# Tuning a minibinder against a Bacillota phosphoesterase

The target is a phosphoesterase from a Bacillota bacterium.

Target sequence: MHYTIGVISDTHGLLRPEIFSIFAKVDLIIHAGDIGRPEVLSDLEAVAPIKAVLGNVDSRYDFPRVKLAETVDVMGRRIYVIHNRHQFTANPASQKIDLVIFGHSHQPYHERENGILYFNPGSAGPRRFSYPIAVGMITLTDESIEAKHIYLKD

Starting binder: SKRLREAHEAFREFAKIAREAERAYRRGERDLSGYYRKLFKYAERFGFLYYLLLKLARRLGDKEVIREVEEKVREVDAEEERRERRRRR

Folding the sequences together gives this model.
Amino acid sequence: MHYTIGVISDTHGLLRPEIFSIFAKVDLIIHAGDIGRPEVLSDLEAVAPIKAVLGNVDSRYDFPRVKLAETVDVMGRRIYVIHNRHQFTANPASQKIDLVIFGHSHQPYHERENGILYFNPGSAGPRRFSYPIAVGMITLTDESIEAKHIYLKD
Amino acid sequence: SKRLREAHEAFREFAKIAREAERAYRRGERDLSGYYRKLFKYAERFGFLYYLLLKLARRLGDKEVIREVEEKVREVDAEEERRERRRRR
């Protein structure tokens, strides 16, 4: 059994068209915050079901149904989504979290820490400093969680 | 770039028409050929839209459209594989 998640963050109102092709086959999209404009979510939702969290630039007025954090349970895995990972105050292990998805720094990140995978897809929005433009792809099987970055041309 | 803007505009128009088709279906309309004709036109310009058309056809249960779009998706997949091989050289 095979489940794929497209992971995107820090769009800041920009949605690059190659993302629609990259995510065309995913089962779910997760947006890790700093969405920027509601149209980003509605456009992505045309591609796949979406879960999103608020980032620093996202007002509750523009995103009334979007929470500060989300938990997604799929294939026996628990995925926690929060824009700034340092705002998560509970112990992930005590909540049986397998994967933490975050954004904020605009830097791709992929590390396992104390048995928990931490993944930042990087920023898909306007280029900032020399940071790459990227999204993520997560593949869940009965045996594994695999995550990778997909880098976009500027 | 001009190509990226055109792809984004095509996506937006495609998505608008797809939503209209789904709303019509939910209202009970079963002849969706006019919507599909427009959607195919966009997908012919930008092949990635065939993936979205397939998702729509499956949601609406249109077996004839599913079969046709699956053929197109196979063609798009083959083209993407050729593009990947060229990048590796």

Every structure and outcome here is a computational prediction, with no experiment to confirm it.

## 1. L4M

Would the L4M mutant outcompete the starting binder for the target?

Prediction: Plausibly not; they look evenly matched.

In the binder's first helix, leucine and methionine both rest against target P17, and either nonpolar chain seems adequate to cover the proline ring. Binder H8 gains a hydrogen bond to target D43 without evident benefit. The starting design remains the running best.

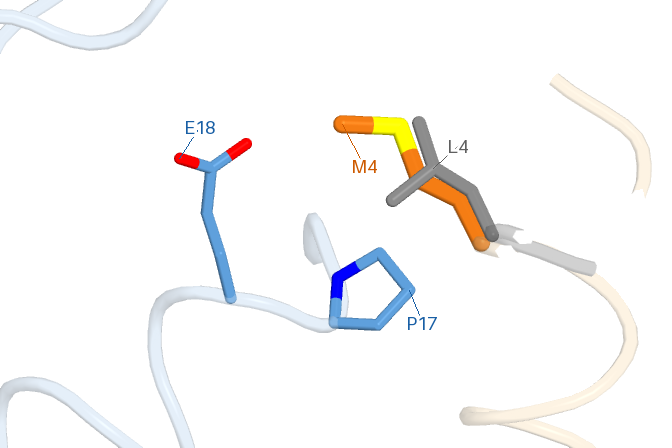
L4M beside target P17 and E18, with the old side chain gray, the new one orange and target residues blue. In every panel, a dashed line is a polar contact in that particular model; only those that persist from model to model count as bonds in the text.

## 2. F11H and A15S

Do F11H and A15S together help or hurt?

Prediction: They hurt.

On helix 1, binder F11 lies against target F20, D43 and A46, while binder A15 grazes A46. The mutant cannot be placed reliably on the target. Both changes add polarity, which may suit this largely nonpolar patch poorly, and neither is kept.

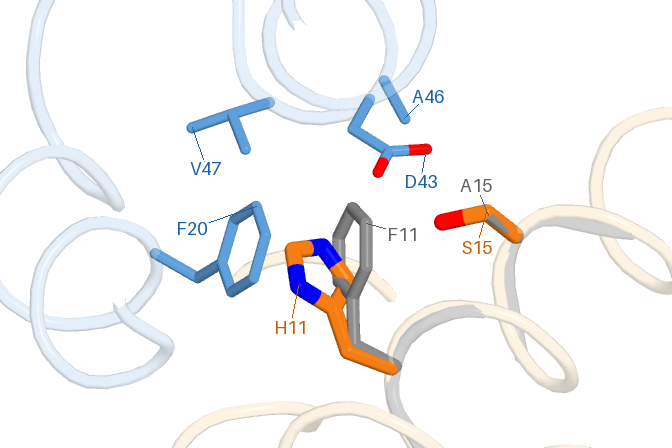
F11H and A15S laid onto the earlier design's pose, with target F20, D43, A46 and V47.

## 3. F48W

Does F48W disrupt the binder's association with the target?

Prediction: No, association is strongly promoted.

On helix 3, phenylalanine touches target F20 and S21. Tryptophan keeps both and reaches target A24, so its larger ring probably covers the surface more fully. Binder L52 now meets A24 too, and binder K55 adds a hydrogen bond to the backbone of target V26, although binder F11 loses touch with target D43. F48W joins the running best.

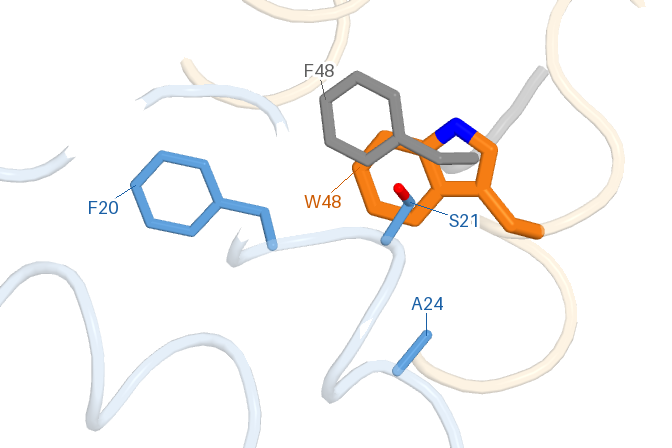
F48W with target F20, S21 and A24.

## 4. L4Q and L52R

What happens to affinity when L4Q and L52R enter the binder?

Prediction: Affinity falls sharply.

In the running best, L4 contacts target P17 and E18, and L52 on helix 3 sits against target A24 and V47. No dependable binding arrangement emerges for the mutant. Forcing a long, charged arginine between nonpolar residues is a likely cost, though the glutamine may contribute. Both leucines stay.

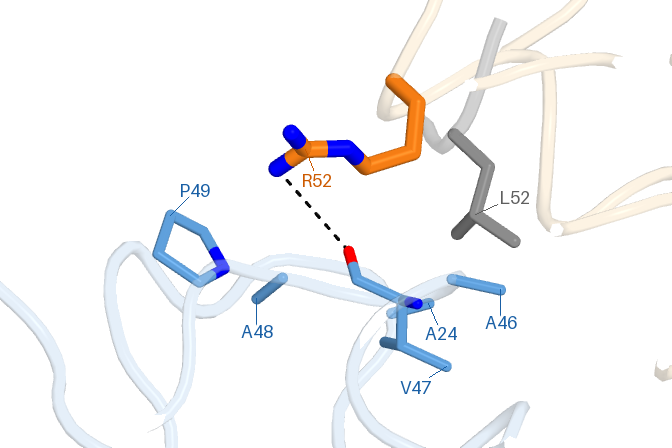
L52R with target A24, A46, V47, A48 and P49.

## 5. Y51F and L52V

For binding, is the mutant carrying Y51F and L52V an upgrade or a downgrade?

Prediction: An upgrade.

Binder position 51 sheds a hydroxyl and still lies along target A24 and K25. Position 52 shortens and still meets target A24 and V47. The unchanged partners leave the gain unexplained, and neither change can claim it alone. Both are carried forward with W48.

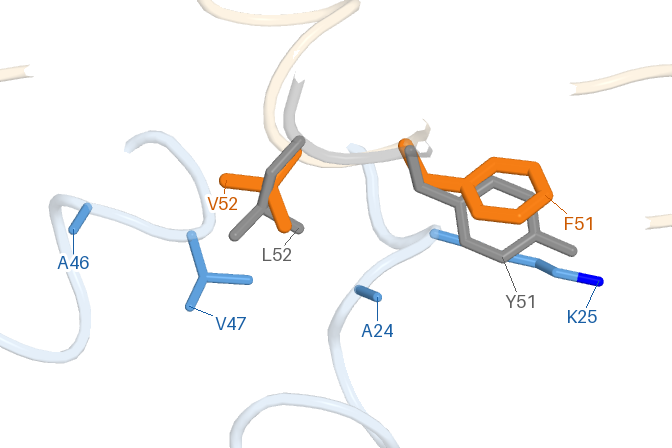
Y51F and L52V with target A24, K25, A46 and V47.

## 6. H8W

Would the H8W mutant outcompete the running best?

Prediction: No, plausibly it would lose by a wide margin.

Like histidine, tryptophan at this helix 1 position touches target P17 and F20, and binder R12 even gains a salt bridge to target D43. These contacts do not account for the loss, though the bigger ring may fit awkwardly. H8 is retained.

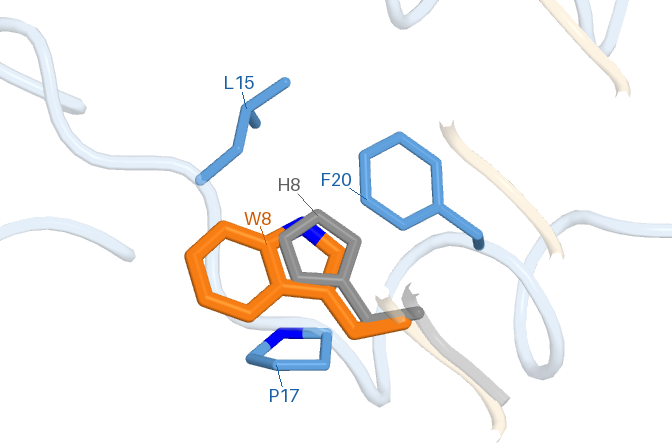
H8W with target L15, P17 and F20.

## 7. R19D and F51Y

Does pairing R19D with F51Y help or hurt?

Prediction: It hurts badly.

Binder R19, on helix 1, only brushes target S42 and A46, and aspartate there finds no lasting partner. Binder Y51 keeps target A24 and K25, but neighbouring V52 loses A24. The restored hydroxyl may disturb the packing, or the new negative charge may be unwelcome near target D43 and E45. The pair is dropped.

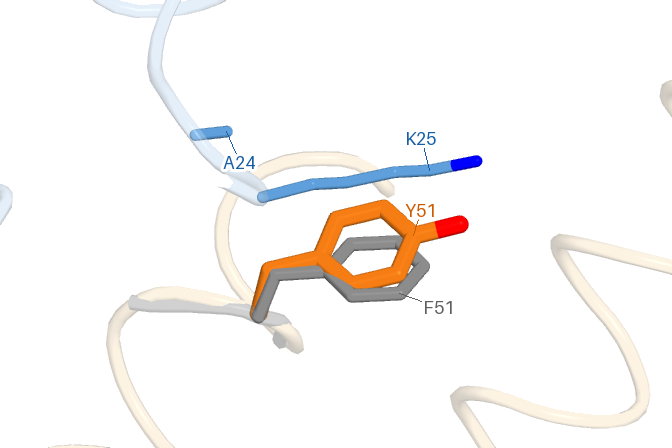
F51Y with target A24 and K25.

## 8. F11R and W48N

Do F11R and W48N disrupt association with the target?

Prediction: Yes, severely.

Binder F11 covers target F20, A46 and V47, while binder W48 covers target F20, S21 and A24. With a charged and a small polar side chain in their place, the binder's position becomes uncertain, probably because target F20 loses much of its nonpolar cover. Both rings stay.

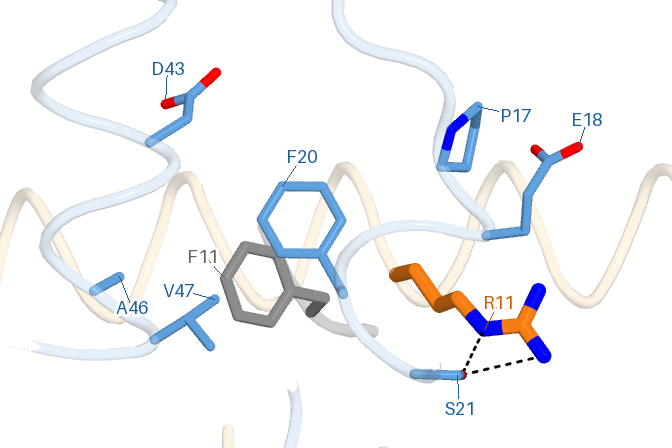
F11R amid target residues including F20, D43, A46 and V47.

## 9. R19W

How does affinity respond to R19W?

Prediction: It holds steady.

Tryptophan trades the arginine's faint touch on target S42 and A46 for packing against target E45. This position seems to lie at the rim, where a new contact need not bring a gain. The running best keeps R19.

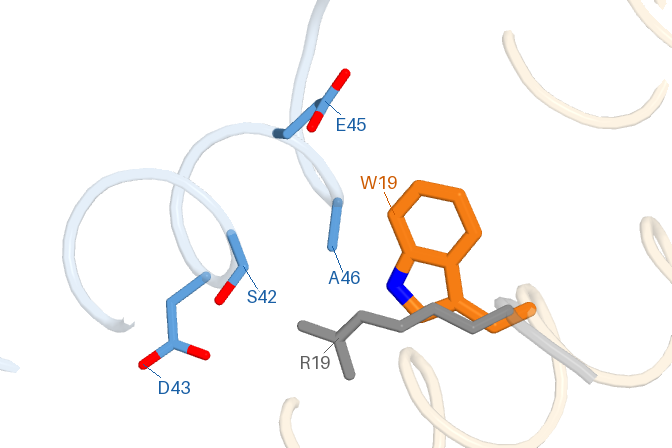
R19W with target S42, D43, E45 and A46.

## 10. A15E and R19L

Is A15E with R19L an upgrade or a downgrade for binding?

Prediction: A steep downgrade.

Binder A15 and R19 both skim target A46, with R19 also near target S42, yet the mutant has no convincing docked position. Since position 19 tolerates tryptophan, suspicion falls on the glutamate, which brings bulk and negative charge toward target D43. That remains an inference, and both changes are discarded.

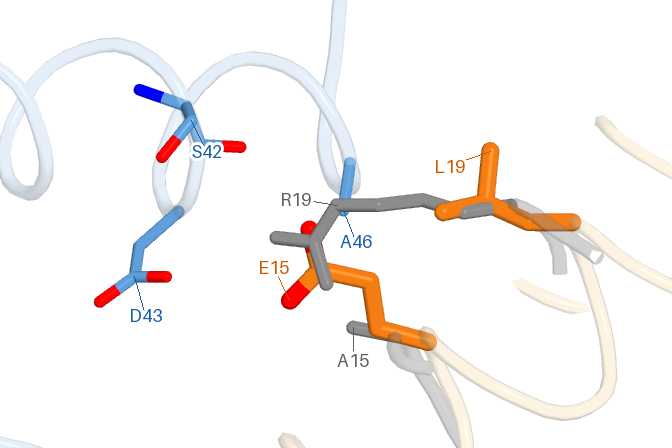
A15E and R19L with target S42, D43 and A46.

## 11. H8R and F51E

Would a mutant with H8R and F51E beat the running best to the target?

Prediction: No, it would probably fall far behind.

Binder H8 rests on target P17 and F20, and binder F51 on target A24 and K25. Glutamate could in principle pair with that lysine, but no trustworthy complex emerges. Flat rings may suit these surfaces better than charged chains do. Neither change is adopted.

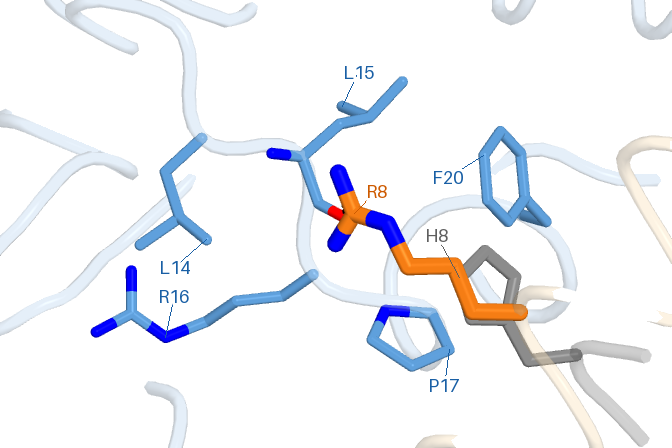
H8R with target L14, L15, R16, P17 and F20.

## 12. L4F and K55A

Do L4F and K55A help or hurt?

Prediction: They hurt a great deal.

From helix 3, binder K55 hydrogen bonds to the backbone of target A24, V26 and V47 and leans on target A48. Alanine has no amino group on its side chain to offer those carbonyls, which may be why the mutant's placement is unresolved. A bulkier residue 4 could also crowd target P17 and E18. The running best stands.

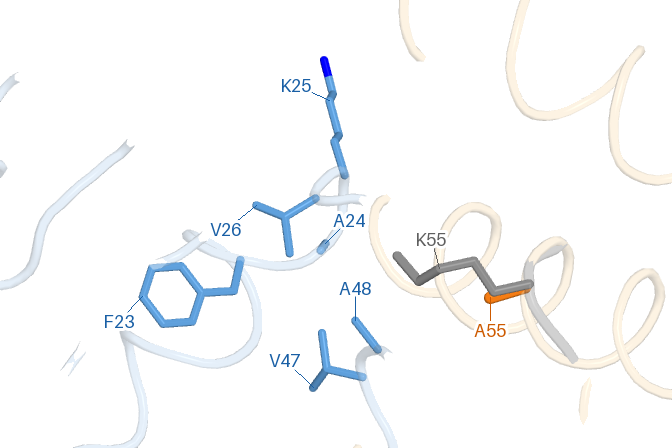
K55A laid onto the earlier design's pose, with target residues including A24, V26, V47 and A48.

## 13. F11M and R19S

Is association disrupted by F11M and R19S?

Prediction: Yes, heavily.

Methionine keeps target F20 and V47 but loses A46, and serine makes no consistent contact. Binder L4 also slips off target E18, while a new salt bridge from binder R12 to target D43 fails to compensate. Position 11 may need a ring's breadth as well as nonpolar character, though the serine's share is unknown. Both changes are set aside.

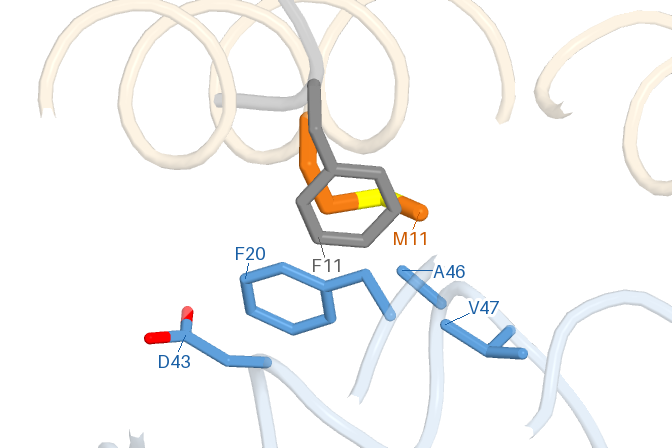
F11M with target F20, D43, A46 and V47.

## 14. F11H and R19K

What happens to affinity with F11H and R19K?

Prediction: It drops steeply.

Lysine preserves the charge at the binder's rim, whereas histidine puts a smaller, more polar ring where F11 meets target F20, A46 and V47. As with the earlier F11H mutant, the bound arrangement is unreliable, which points toward the histidine without isolating it. F11 and R19 remain.

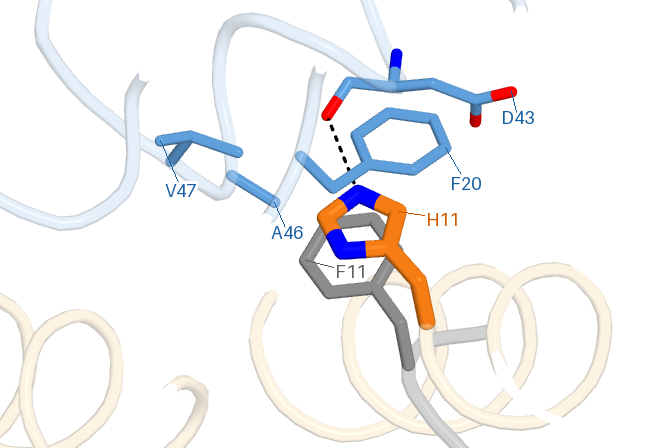
F11H with target F20, D43, A46 and V47.

## 15. H8R

Is H8R alone an upgrade or a downgrade for binding?

Prediction: A major downgrade.

Arginine holds on to target P17 but loses target F20, and binder L4 comes away from P17. Taken with H8W, this suggests that the site prefers histidine's compact ring to a larger side chain. H8 stays.

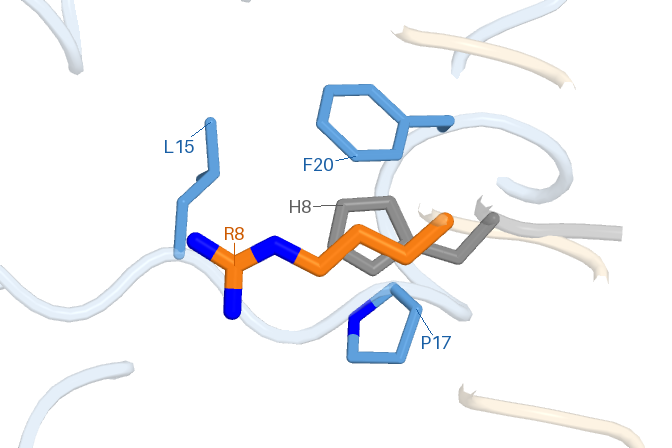
H8R with target L15, P17 and F20.

## 16. R12M and V52I

Would the mutant with R12M and V52I outcompete the running best?

Prediction: Yes, plausibly by a wide margin.

On helix 1, binder R12 has no stable partner, and methionine only grazes target D43. Isoleucine meets target A24 and V47 just as valine does. It keeps valine's branching near the backbone and adds a carbon, perhaps filling the space more snugly, but the contacts do not reveal which change matters. Both are kept.

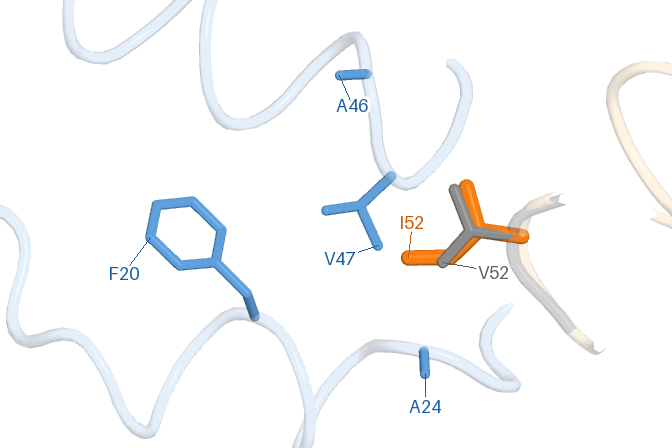
V52I with target F20, A24, A46 and V47.

## What this target wants from a binder

The best design carries R12M, F48W, Y51F and L52I. It is predicted to bind far better than the start, with a confidently modelled interface.

Final binder: SKRLREAHEAFMEFAKIAREAERAYRRGERDLSGYYRKLFKYAERFGWLYFILLKLARRLGDKEVIREVEEKVREVDAEEERRERRRRR

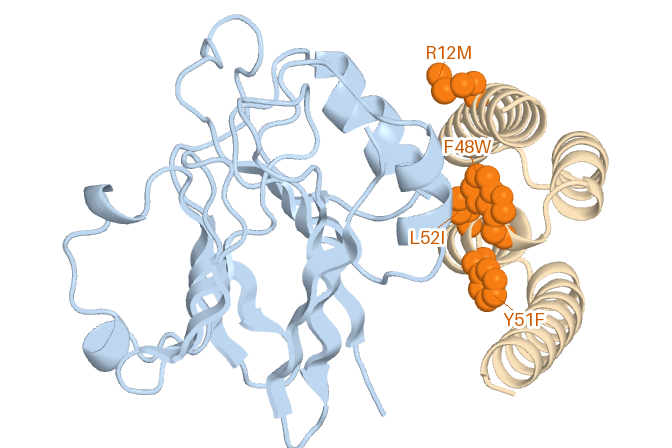
The final complex, with the target pale blue, the binder pale orange and side chains that differ from the start as orange spheres.

The predictions favor nonpolar cover over target F20, A24 and V47, supplied by phenylalanine at binder position 11, tryptophan at 48 and a branched aliphatic residue at 52. Tryptophan 48 is the only gain traced to a single change; I52, F51 and M12 each arrive as part of a pair. Beside this core, the favored binder has a compact histidine at 8 and leucine or methionine at 4 against target P17, and phenylalanine at 51 along target A24 and K25.

Polar contacts complete the modelled interface: binder K55 bonds to the target backbone, and binder D77 and E80 on helix 4 form salt bridges with target K25, although neither acid is varied here.

The predictions disfavor tryptophan or arginine at binder position 8. From paired changes, they also argue against polar or charged replacements at 11, 48, 51 and 52, acids at 15 or 19, and removing K55. An extra contact at the rim, such as one to target D43 or E45, is by itself no reason to expect tighter binding.